Researcher: The target is intraflagellar transport protein 25 homolog, an animal protein. Where does the nanobody sit on it?

Modeller: On a site made mostly of loops, with a few strand residues, mixing aromatic, aliphatic and acidic side chains. All structures and binding outcomes here come from computation rather than measurement.

Researcher: The target sequence is: MLDVALASAGAQVVLATSSDENFPPENIIDGSGSTFWLTTGLFPQEFIISFTNLMNINNIRLLTTNVEGLSIERSVQNEPVNFEPLTEKVLEFVEGELQSEDIQVDATTAHHLRFVIKSGFDHFISIHRVNVNGSAVH

The starting nanobody, numbered sequentially rather than by an antibody scheme, is: EVQLVESGGGLVQPGGSLTLSCAASGFTVSKYAMAWYRQAPGKKRELVAAIFSNGGTVYMDSVKGRFTISRDNAKNSVYLQMNSLRAEDTAVYYCARSRGDGIAFLSWGQGTLVTVSS

This is the structural model for those sequences.
């Protein structure tokens, strides 16, 4: 079982609704918890991670700050279209600390994951890392 | 030990200006993201502006074009220049430092009060 959401594994962030040149969305999938994507606009904000292929995924781990309402959707299409709801979360505020979520999604396939940040505890949120454990569908 | 001391608040008329200062000790300001927060009576704290170690800045929408965050590495200090002040800017202003994880800010001093009133 491998992190299929790493840039080094061929994953890409194919959409992000805002970007600061110093904190770009590619930081979400570089494998580091010390880099981050910083949002620069109004909610909702979203990003899409595309894997190299259709994957069986087991869990999604997130390291974030200031995220409140979070919706995750998946697509099995070759293109990042026709997203279906996967899960919704309301994260807790953690002053001065990263928020850490480990979401179990056993028996799920996805080629793309869409993350929608519906709200935040402040004007800005950051996504430090998304880790998706899974394997290619054979 | 990390210390942040805010100063420069006061009473000012609408349309006026103030400069807030944050003197830091126990760490080097240029190595961290630094921010100004504010809290008005009965409201939650909100991030006003941040300056990152690489020099990049972000501002809440209502203060863009009016407020400027800066730092002076020689004085180990962070500033907030506030121009065109409005009654809605009335709040206690707090300086904060990240824990090295980007925008996860911590360290609240006693703050400095800004009152915008005619």
């Amino acid at each position: 079982m491998l992190d299929v959401a790493l840039a080094s594994a061929g994953a890409q962030v194919v959409l992000a609704t805002s970007s600061d040149e110093n904190f770009p969305p590619e930081n979400i999938i570089d494998g580091s918890g010390s880099t981050f994507w910083l949002t620069t606009g109004l909610f909702p904000q979203e990003f899409i991670i595309s894997f190299t292929n259709l994957m069986n995924i087991n869990n999604i781990r997130l390291l974030t700050t200031n995220v409140e309402g979070l919706s995750i959707e998946r697509s099995v299409q070759n293109e990042p279209v026709n997203f279906e709801p996967l899960t919704e979360k309301v994260l807790e505020f953690v002053e001065g600390e990263l928020q850490s979520e480990d979401i179990q999604v056993d028996a799920t396939t996805a080629h793309h994951l869409r993350f929608v940040i519906k709200s935040g505890f402040d004007h800005f949120i950051s996504i430090h890392r998304v880790n998706v454990n899974g394997s290619a569908v054979h | 030990e990390v210390q942040l001391v805010e100063s420069g608040g006061g009473l000012v008329q609408p349309g006026g200006s103030l400069t807030l200062s944050c003197a830091a000790s126990g760490f080097t300001v240029s190595k961290y993201a630094m921010a100004w927060y504010r809290q008005a009576p009965g409201k939650k704290r909100e991030l006003v502006a941040a300056i990152f170690s690489n020099g990049g800045t972000v501002y809440m929408d209502s203060v863009k074009g009016r407020f400027t965050i800066s730092r002076d590495n020689a004085k180990n200090s962070v500033y907030l220049q506030m121009n065109s002040l409005r009654a809605e800017d009335t709040a206690v202003y707090y300086c904060a430092r990240s824990r090295g994880d980007g925008i996860a800010f911590l360290s609240w001093g006693q703050g400095t009060l800004v009152t915008v009133s005619s």

Trial 1 changes binder glycine 56 to valine in CDR2 and glycine 102 to asparagine in CDR3. The first glycine grazes target Asn22, the second target Phe36 and His128. What happens?

Modeller: The variant is a far poorer predicted binder, so the start remains the working design, the one each trial builds on. No reliable pose emerges, so contacts cannot explain the result.

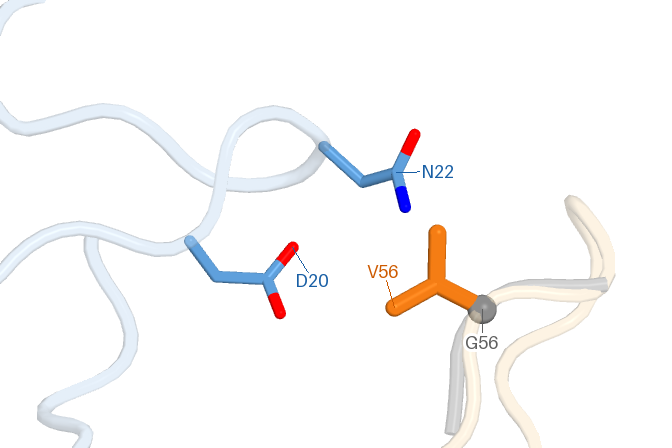
Glycine 56 to valine near target Asp20 and Asn22, overlaid on the earlier pose, with the old residue gray, the new orange and target residues blue. In every panel, a dashed line is a polar contact in that particular model; some don't hold up in repeat predictions, and the text doesn't count them.

Researcher: Trial 2 changes phenylalanine 52 to valine and isoleucine 103 to tryptophan. Phe52 rests on target Phe23, and Ile103 against target Leu38, Phe124, Ile125 and Ser126.

Modeller: That gives a much poorer predicted binder, with no dependable placement. Valine may lose aromatic packing, while tryptophan may overfill a largely hydrophobic patch.

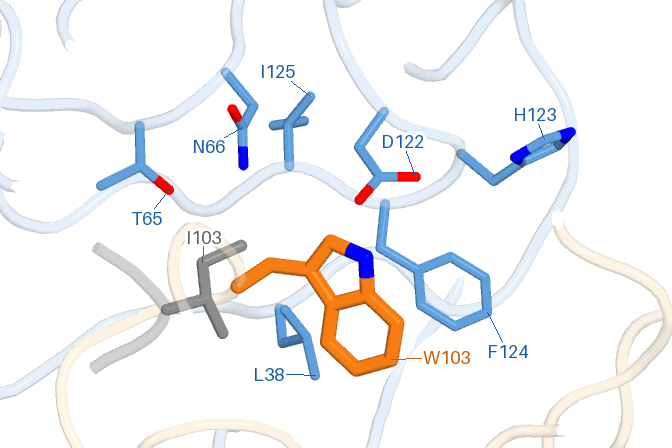
Isoleucine 103 to tryptophan, with target Leu38, Thr65, Phe124 and Ile125.

Researcher: Trial 3 pairs glycine 102 to asparagine with leucine 106 to alanine. Gly102 skims target Phe36 and His128, and Leu106, also in CDR3, lies against target Gly96.

Modeller: This is a far better predicted binder and becomes the working design. Asn102 packs against target Phe36 and His128, while Ala106 only brushes target Glu95 and Gly96. The amide plausibly fills space beside the rings, though neither substitution is isolated. Since trial 1 also has Asn102, suspicion there shifts toward Val56.

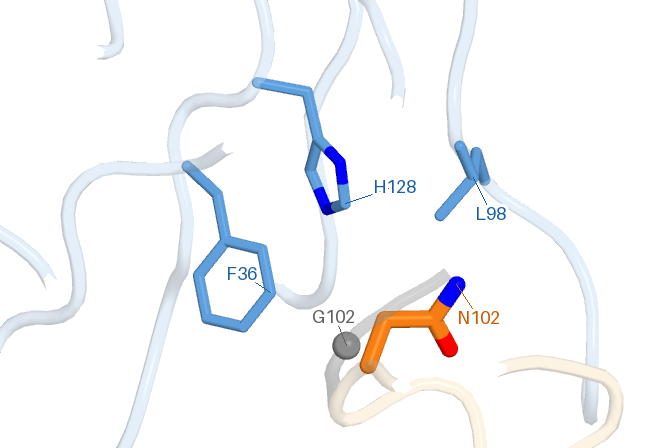
Glycine 102 to asparagine beside target Phe36, Leu98 and His128.

Researcher: Trial 4 changes arginine 99 to asparagine and isoleucine 103 to asparagine, both in CDR3. Arg99 forms a salt bridge with target Glu97 and a hydrogen bond to the Gly96 backbone. Ile103 covers its earlier patch plus target Thr65.

Modeller: Predicted binding is far poorer. Asn99 keeps the backbone bond but loses the salt bridge. Asn103 hydrogen-bonds to target Thr65, Asn66 and the Phe124 backbone, but stops packing against Phe124, Ile125 and Ser126. Binder Asn102 also loses its packing with target His128. The new polar bonds apparently cannot replace the lost charge pairing and hydrophobic burial.

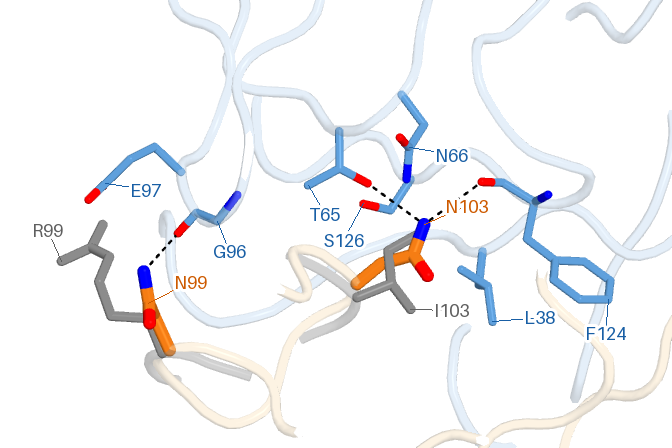
Isoleucine 103 and arginine 99 to asparagine, with target Thr65, Asn66, Gly96, Glu97 and Phe124.

Researcher: Trial 5 takes phenylalanine 52 to tyrosine and asparagine 102 to tryptophan. In the working design, Phe52 touches target Phe23 and Phe36, and Asn102 touches target Phe36 and His128.

Modeller: It is a much poorer predicted binder, and its pose is uncertain. Both side chains grow beside target Phe36, so crowding is a possible cause.

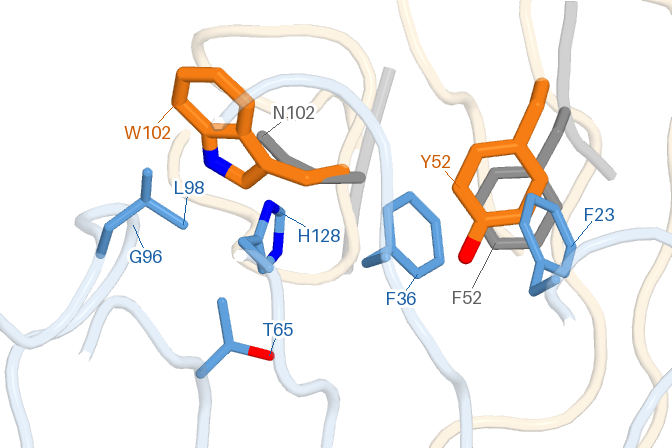
Asparagine 102 to tryptophan and phenylalanine 52 to tyrosine, with target Phe23, Phe36 and His128.

Researcher: What about trial 6, asparagine 102 to aspartate with phenylalanine 105 to tryptophan? Asn102 meets the same rings, and Phe105 in CDR3 shares a backbone hydrogen bond with target Gly96.

Modeller: The result is a poorer predicted binder, though the drop is less severe. Both new residues preserve those contacts, while binder Ala104 loses its packing against target Gly96 and binder Tyr37 gains a hydrogen bond to target Asp122. The contacts give no clear explanation, but partly burying a charge at 102 could be costly.

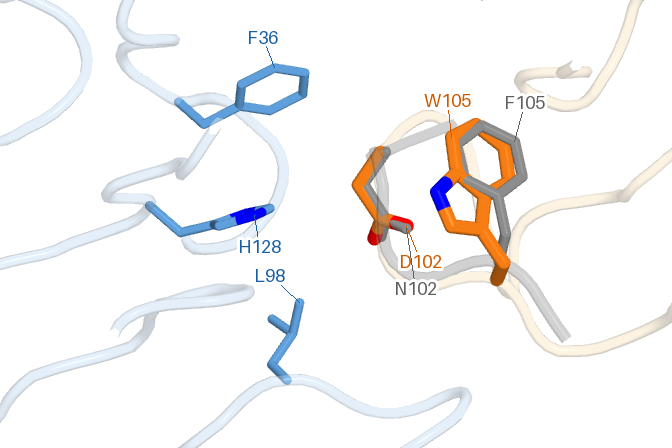
Asparagine 102 to aspartate and phenylalanine 105 to tryptophan, with target Phe36, Leu98 and His128.

Researcher: Trial 7 combines phenylalanine 52 to tyrosine with asparagine 102 to aspartate, replacing residues that both lean on target Phe36.

Modeller: Together they make a far poorer predicted binder, lacking a trustworthy pose. Asp102 allows a pose in trial 6, whereas neither Tyr52 variant has one, which suggests the added hydroxyl fits badly among the target's rings.

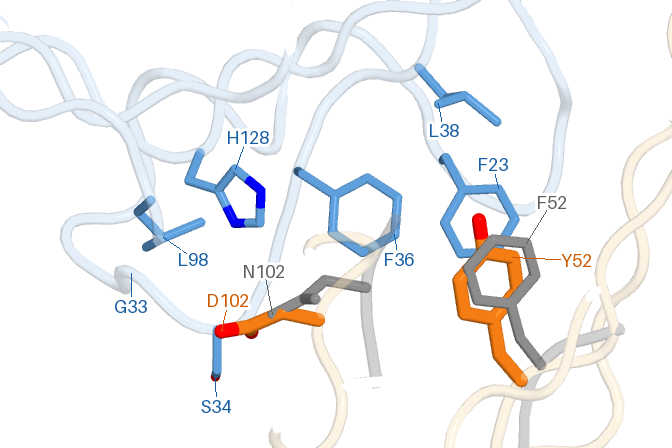
Phenylalanine 52 to tyrosine and asparagine 102 to aspartate, near target Phe23, Phe36 and His128.

Researcher: Trial 8 changes valine 58 to alanine in CDR2 and alanine 104 to glycine in CDR3. Val58 contacts target Leu38 and Phe124, and Ala104 contacts target Gly96 and Glu97.

Modeller: Modelled binding is much poorer. Ala58 only grazes target Leu38, Gly104 scarcely reaches its former partners, and binder Phe105 loses its backbone bond to target Gly96. Trimming both side chains probably loosens the fit, and glycine may also make CDR3 more flexible.

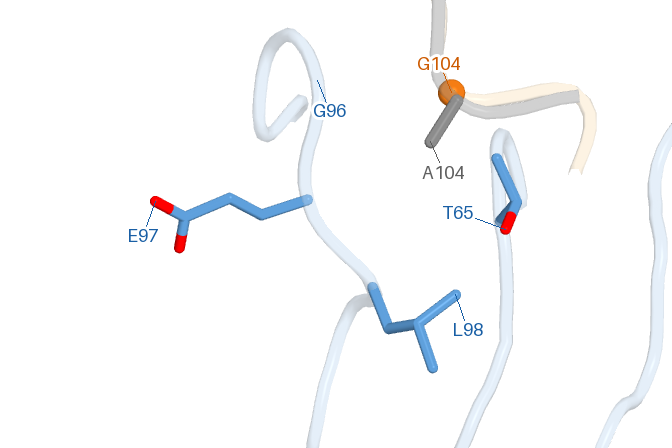
Alanine 104 to glycine beside target Gly96, Glu97 and Leu98.

Researcher: Trial 9 is arginine 99 to asparagine with asparagine 102 to alanine. Arg99 engages target Gly96 and Glu97, and Asn102 target Phe36 and His128. How does it fare?

Modeller: It comes out a far poorer predicted binder. Asn99 again holds the backbone bond without the salt bridge, and Ala102 makes only glancing contact with target Phe36, Leu98 and His128. Either the missing charge or the shorter reach could be responsible.

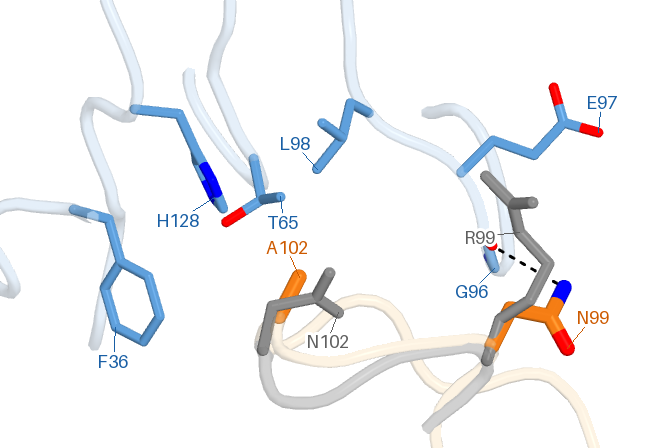
Asparagine 102 to alanine and arginine 99 to asparagine, with target Phe36, Gly96, Glu97 and His128.

Researcher: Trial 10 changes tyrosine 59 to isoleucine and asparagine 102 to glutamine. Tyr59, in CDR2, lightly touches target Phe124, while Asn102 sits against target Phe36 and His128.

Modeller: This too is a far poorer predicted binder, with no convincing pose to interpret. Glutamine may be too long, or Tyr59 may support the nanobody's own structure.

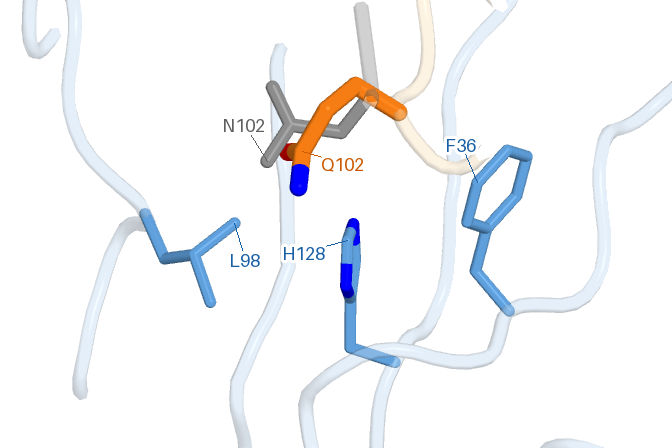
Asparagine 102 to glutamine near target Phe36, Leu98 and His128.

Researcher: Trial 11 takes phenylalanine 52 to methionine and valine 58 to alanine. Phe52 meets target Phe23 and Phe36, and Val58 meets target Leu38 and Phe124.

Modeller: The pair yields a much poorer predicted binder. Met52 still reaches both rings, while Ala58 keeps target Phe124 but loses Leu38. A flexible chain may replace a flat ring imperfectly, and alanine may leave a gap.

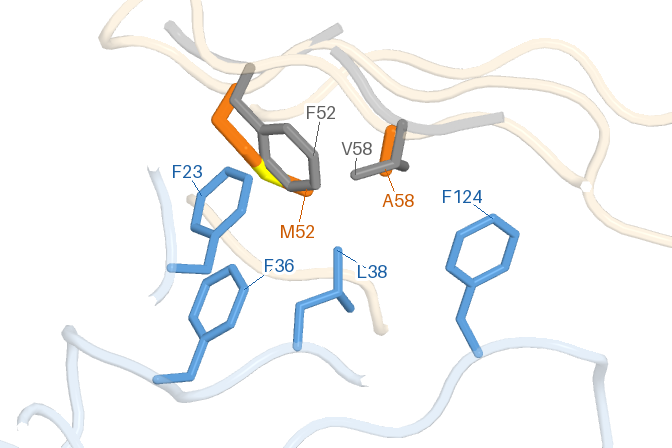
Valine 58 to alanine and phenylalanine 52 to methionine, with target Phe23, Phe36, Leu38 and Phe124.

Researcher: Trial 12 changes phenylalanine 52 to leucine and glycine 56 to glutamine. Phe52 has the same aromatic partners, and Gly56 just reaches target Asn22.

Modeller: Binding is predicted to be far poorer. Neither new residue holds a stable contact. Binder Ile103 also comes away from target Phe124 and Ile125, and binder Glu46 loses its hydrogen bond to target His123. Such distant losses suggest that the whole nanobody shifts.

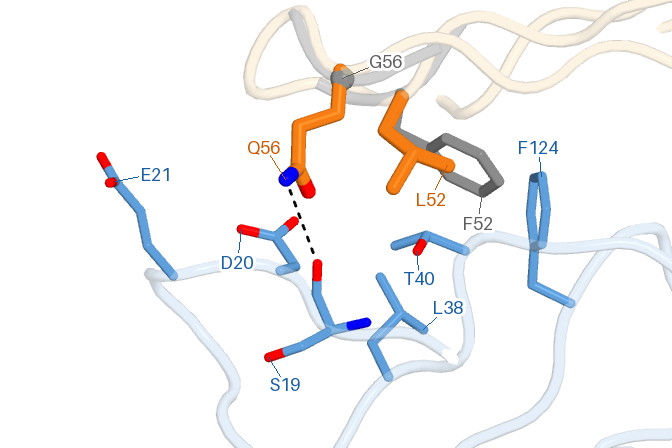
Phenylalanine 52 to leucine and glycine 56 to glutamine, with the old binder overlaid on the new pose near target Asp20, Leu38 and Phe124.

Researcher: Trial 13 changes asparagine 54 to leucine and glycine 56 to alanine. Both old residues are in CDR2 and brush target Asn22.

Modeller: This is a better predicted binder, and both substitutions join the working design. Ala56 nestles against target Asn22 and Phe23, while Leu54 has no persistent target contact. The added methyl group is a plausible reason, but an indirect effect of Leu54 cannot be excluded.

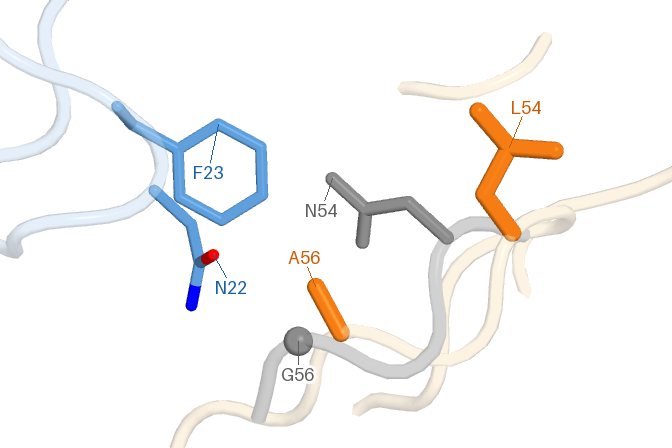
Glycine 56 to alanine and asparagine 54 to leucine, beside target Asn22 and Phe23.

Researcher: Trial 14 takes alanine 56 to glycine and serine 98 to glycine. Ala56 rests on target Asn22 and Phe23, while Ser98 in CDR3 has no consistent target partner.

Modeller: That makes a far poorer predicted binder. Gly56 merely skims target Asn22, Gly98 gains no lasting contact, and binder Val58 loses its packing against target Phe23. This fits a useful methyl at 56, although glycine at 98 could also loosen CDR3.

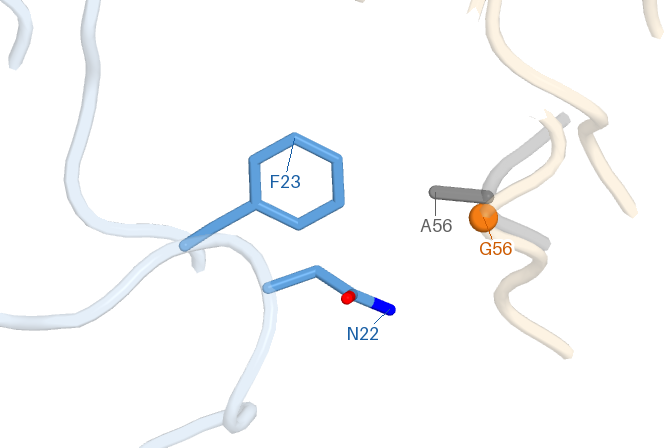
Alanine 56 to glycine, with target Asn22 and Phe23.

Researcher: Trial 15 changes valine 58 to arginine and asparagine 102 to threonine. Val58 now lies against target Phe23 and Leu38, and Asn102 against target His128. What follows?

Modeller: A much poorer predicted binder. Arg58 forms a salt bridge with target Asp20, hydrogen-bonds to the Thr39 backbone and packs against Leu38 and Phe124, but no longer Phe23. Thr102 retains target His128. Confining a long, charged side chain may cost more than its bonds return, or threonine's branching may fit poorly.

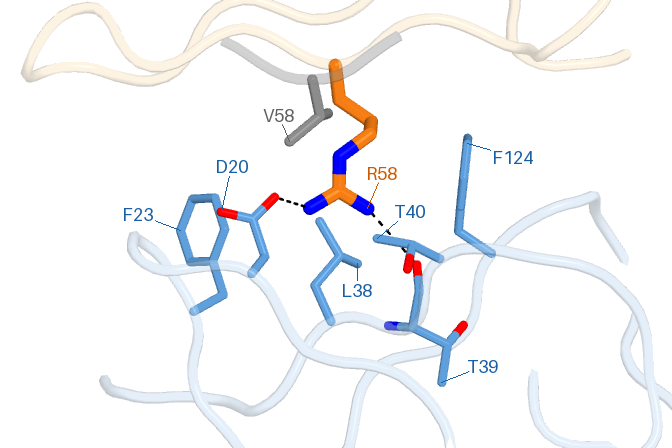
Valine 58 to arginine among target Asp20, Phe23, Leu38, Thr39 and Phe124.

Researcher: Trial 16 pairs aspartate 101 to asparagine with asparagine 102 to threonine. Asp101, in CDR3, grazes target Phe36, and Asn102 contacts target His128.

Modeller: Again the variant is a far poorer predicted binder. Both local contacts persist, though binder Glu46 stops packing against target His123. That hardly explains so large a drop. Thr102, shared with trial 15, is a suspect, as is the charge removed at 101.

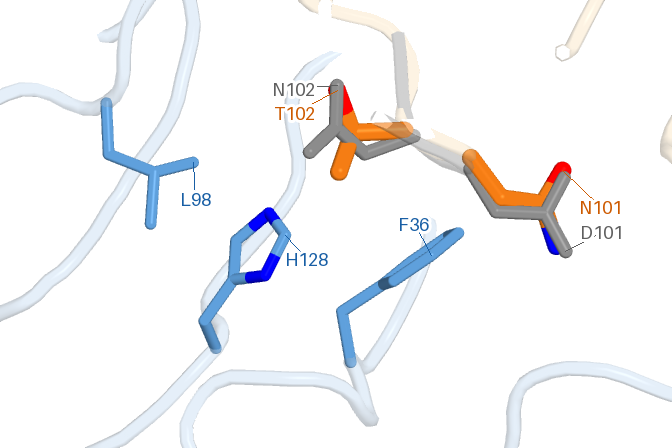
Asparagine 102 to threonine and aspartate 101 to asparagine, near target Phe36, Leu98 and His128.

Researcher: Trial 17 changes alanine 56 to leucine and asparagine 102 to serine. Ala56 touches target Asn22 and Phe23, and Asn102 target His128.

Modeller: Expected binding is much poorer. Leu56 keeps both partners, whereas Ser102 only brushes target Phe36, Leu98 and His128. Serine may be too short, and leucine may be awkwardly large despite keeping contact.

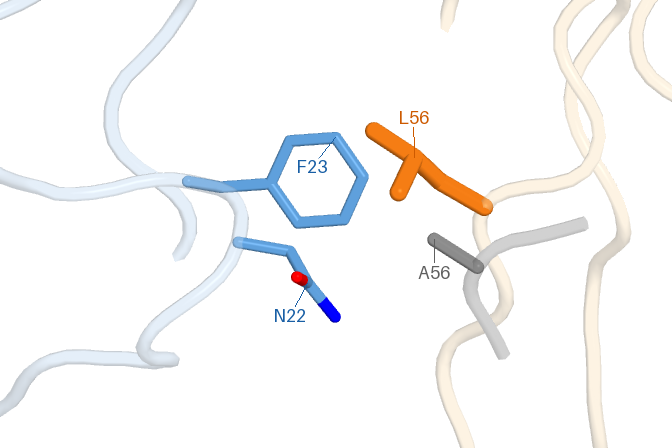
Alanine 56 to leucine beside target Asn22 and Phe23.

Researcher: Which design is best overall?

Modeller: The working design from trial 13, a far better predicted binder than the start, with a confidently modelled interface. It carries Leu54, Ala56, Asn102 and Ala106, and its sequence is: EVQLVESGGGLVQPGGSLTLSCAASGFTVSKYAMAWYRQAPGKKRELVAAIFSLGATVYMDSVKGRFTISRDNAKNSVYLQMNSLRAEDTAVYYCARSRGDNIAFASWGQGTLVTVSS

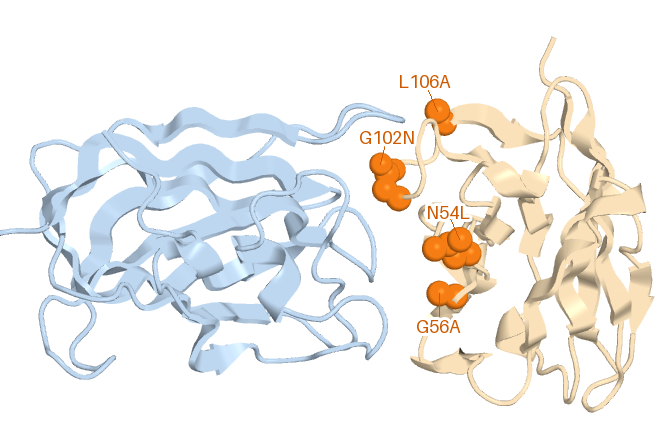
The final complex, with the target pale blue, the binder pale orange and side chains that differ from the start as orange spheres.

Researcher: What does this target want from a binder?

Modeller: The predictions favor a closely fitted hydrophobic center: binder Phe52 against target Phe23 and Phe36, Val58 against target Phe23 and Leu38, and Ile103 on the target patch around Leu38, Phe124 and Ile125. Beside it, they favor a small alanine at 56 and the compact, neutral amide of asparagine at 102.

Along the target's Glu95 to Glu97 loop, the favored design keeps binder Ala104 for packing, the Phe105 backbone bond and a hydrogen bond from framework Trp108. It also keeps Arg99, although its salt bridge is not among the final contacts. Binder framework residues Glu46, Leu47 and Met60 hold target Asp122 through Phe124.

Because the substitutions come in pairs, each preference is an inference. Still, the predictions argue against replacing binder Phe52, Arg99 or Asn102, making 103 polar or bulky, shrinking 58 or 104, putting a charge at 58, or going beyond alanine at 56. They favor preserving snug packing over trading it for extra polar bonds.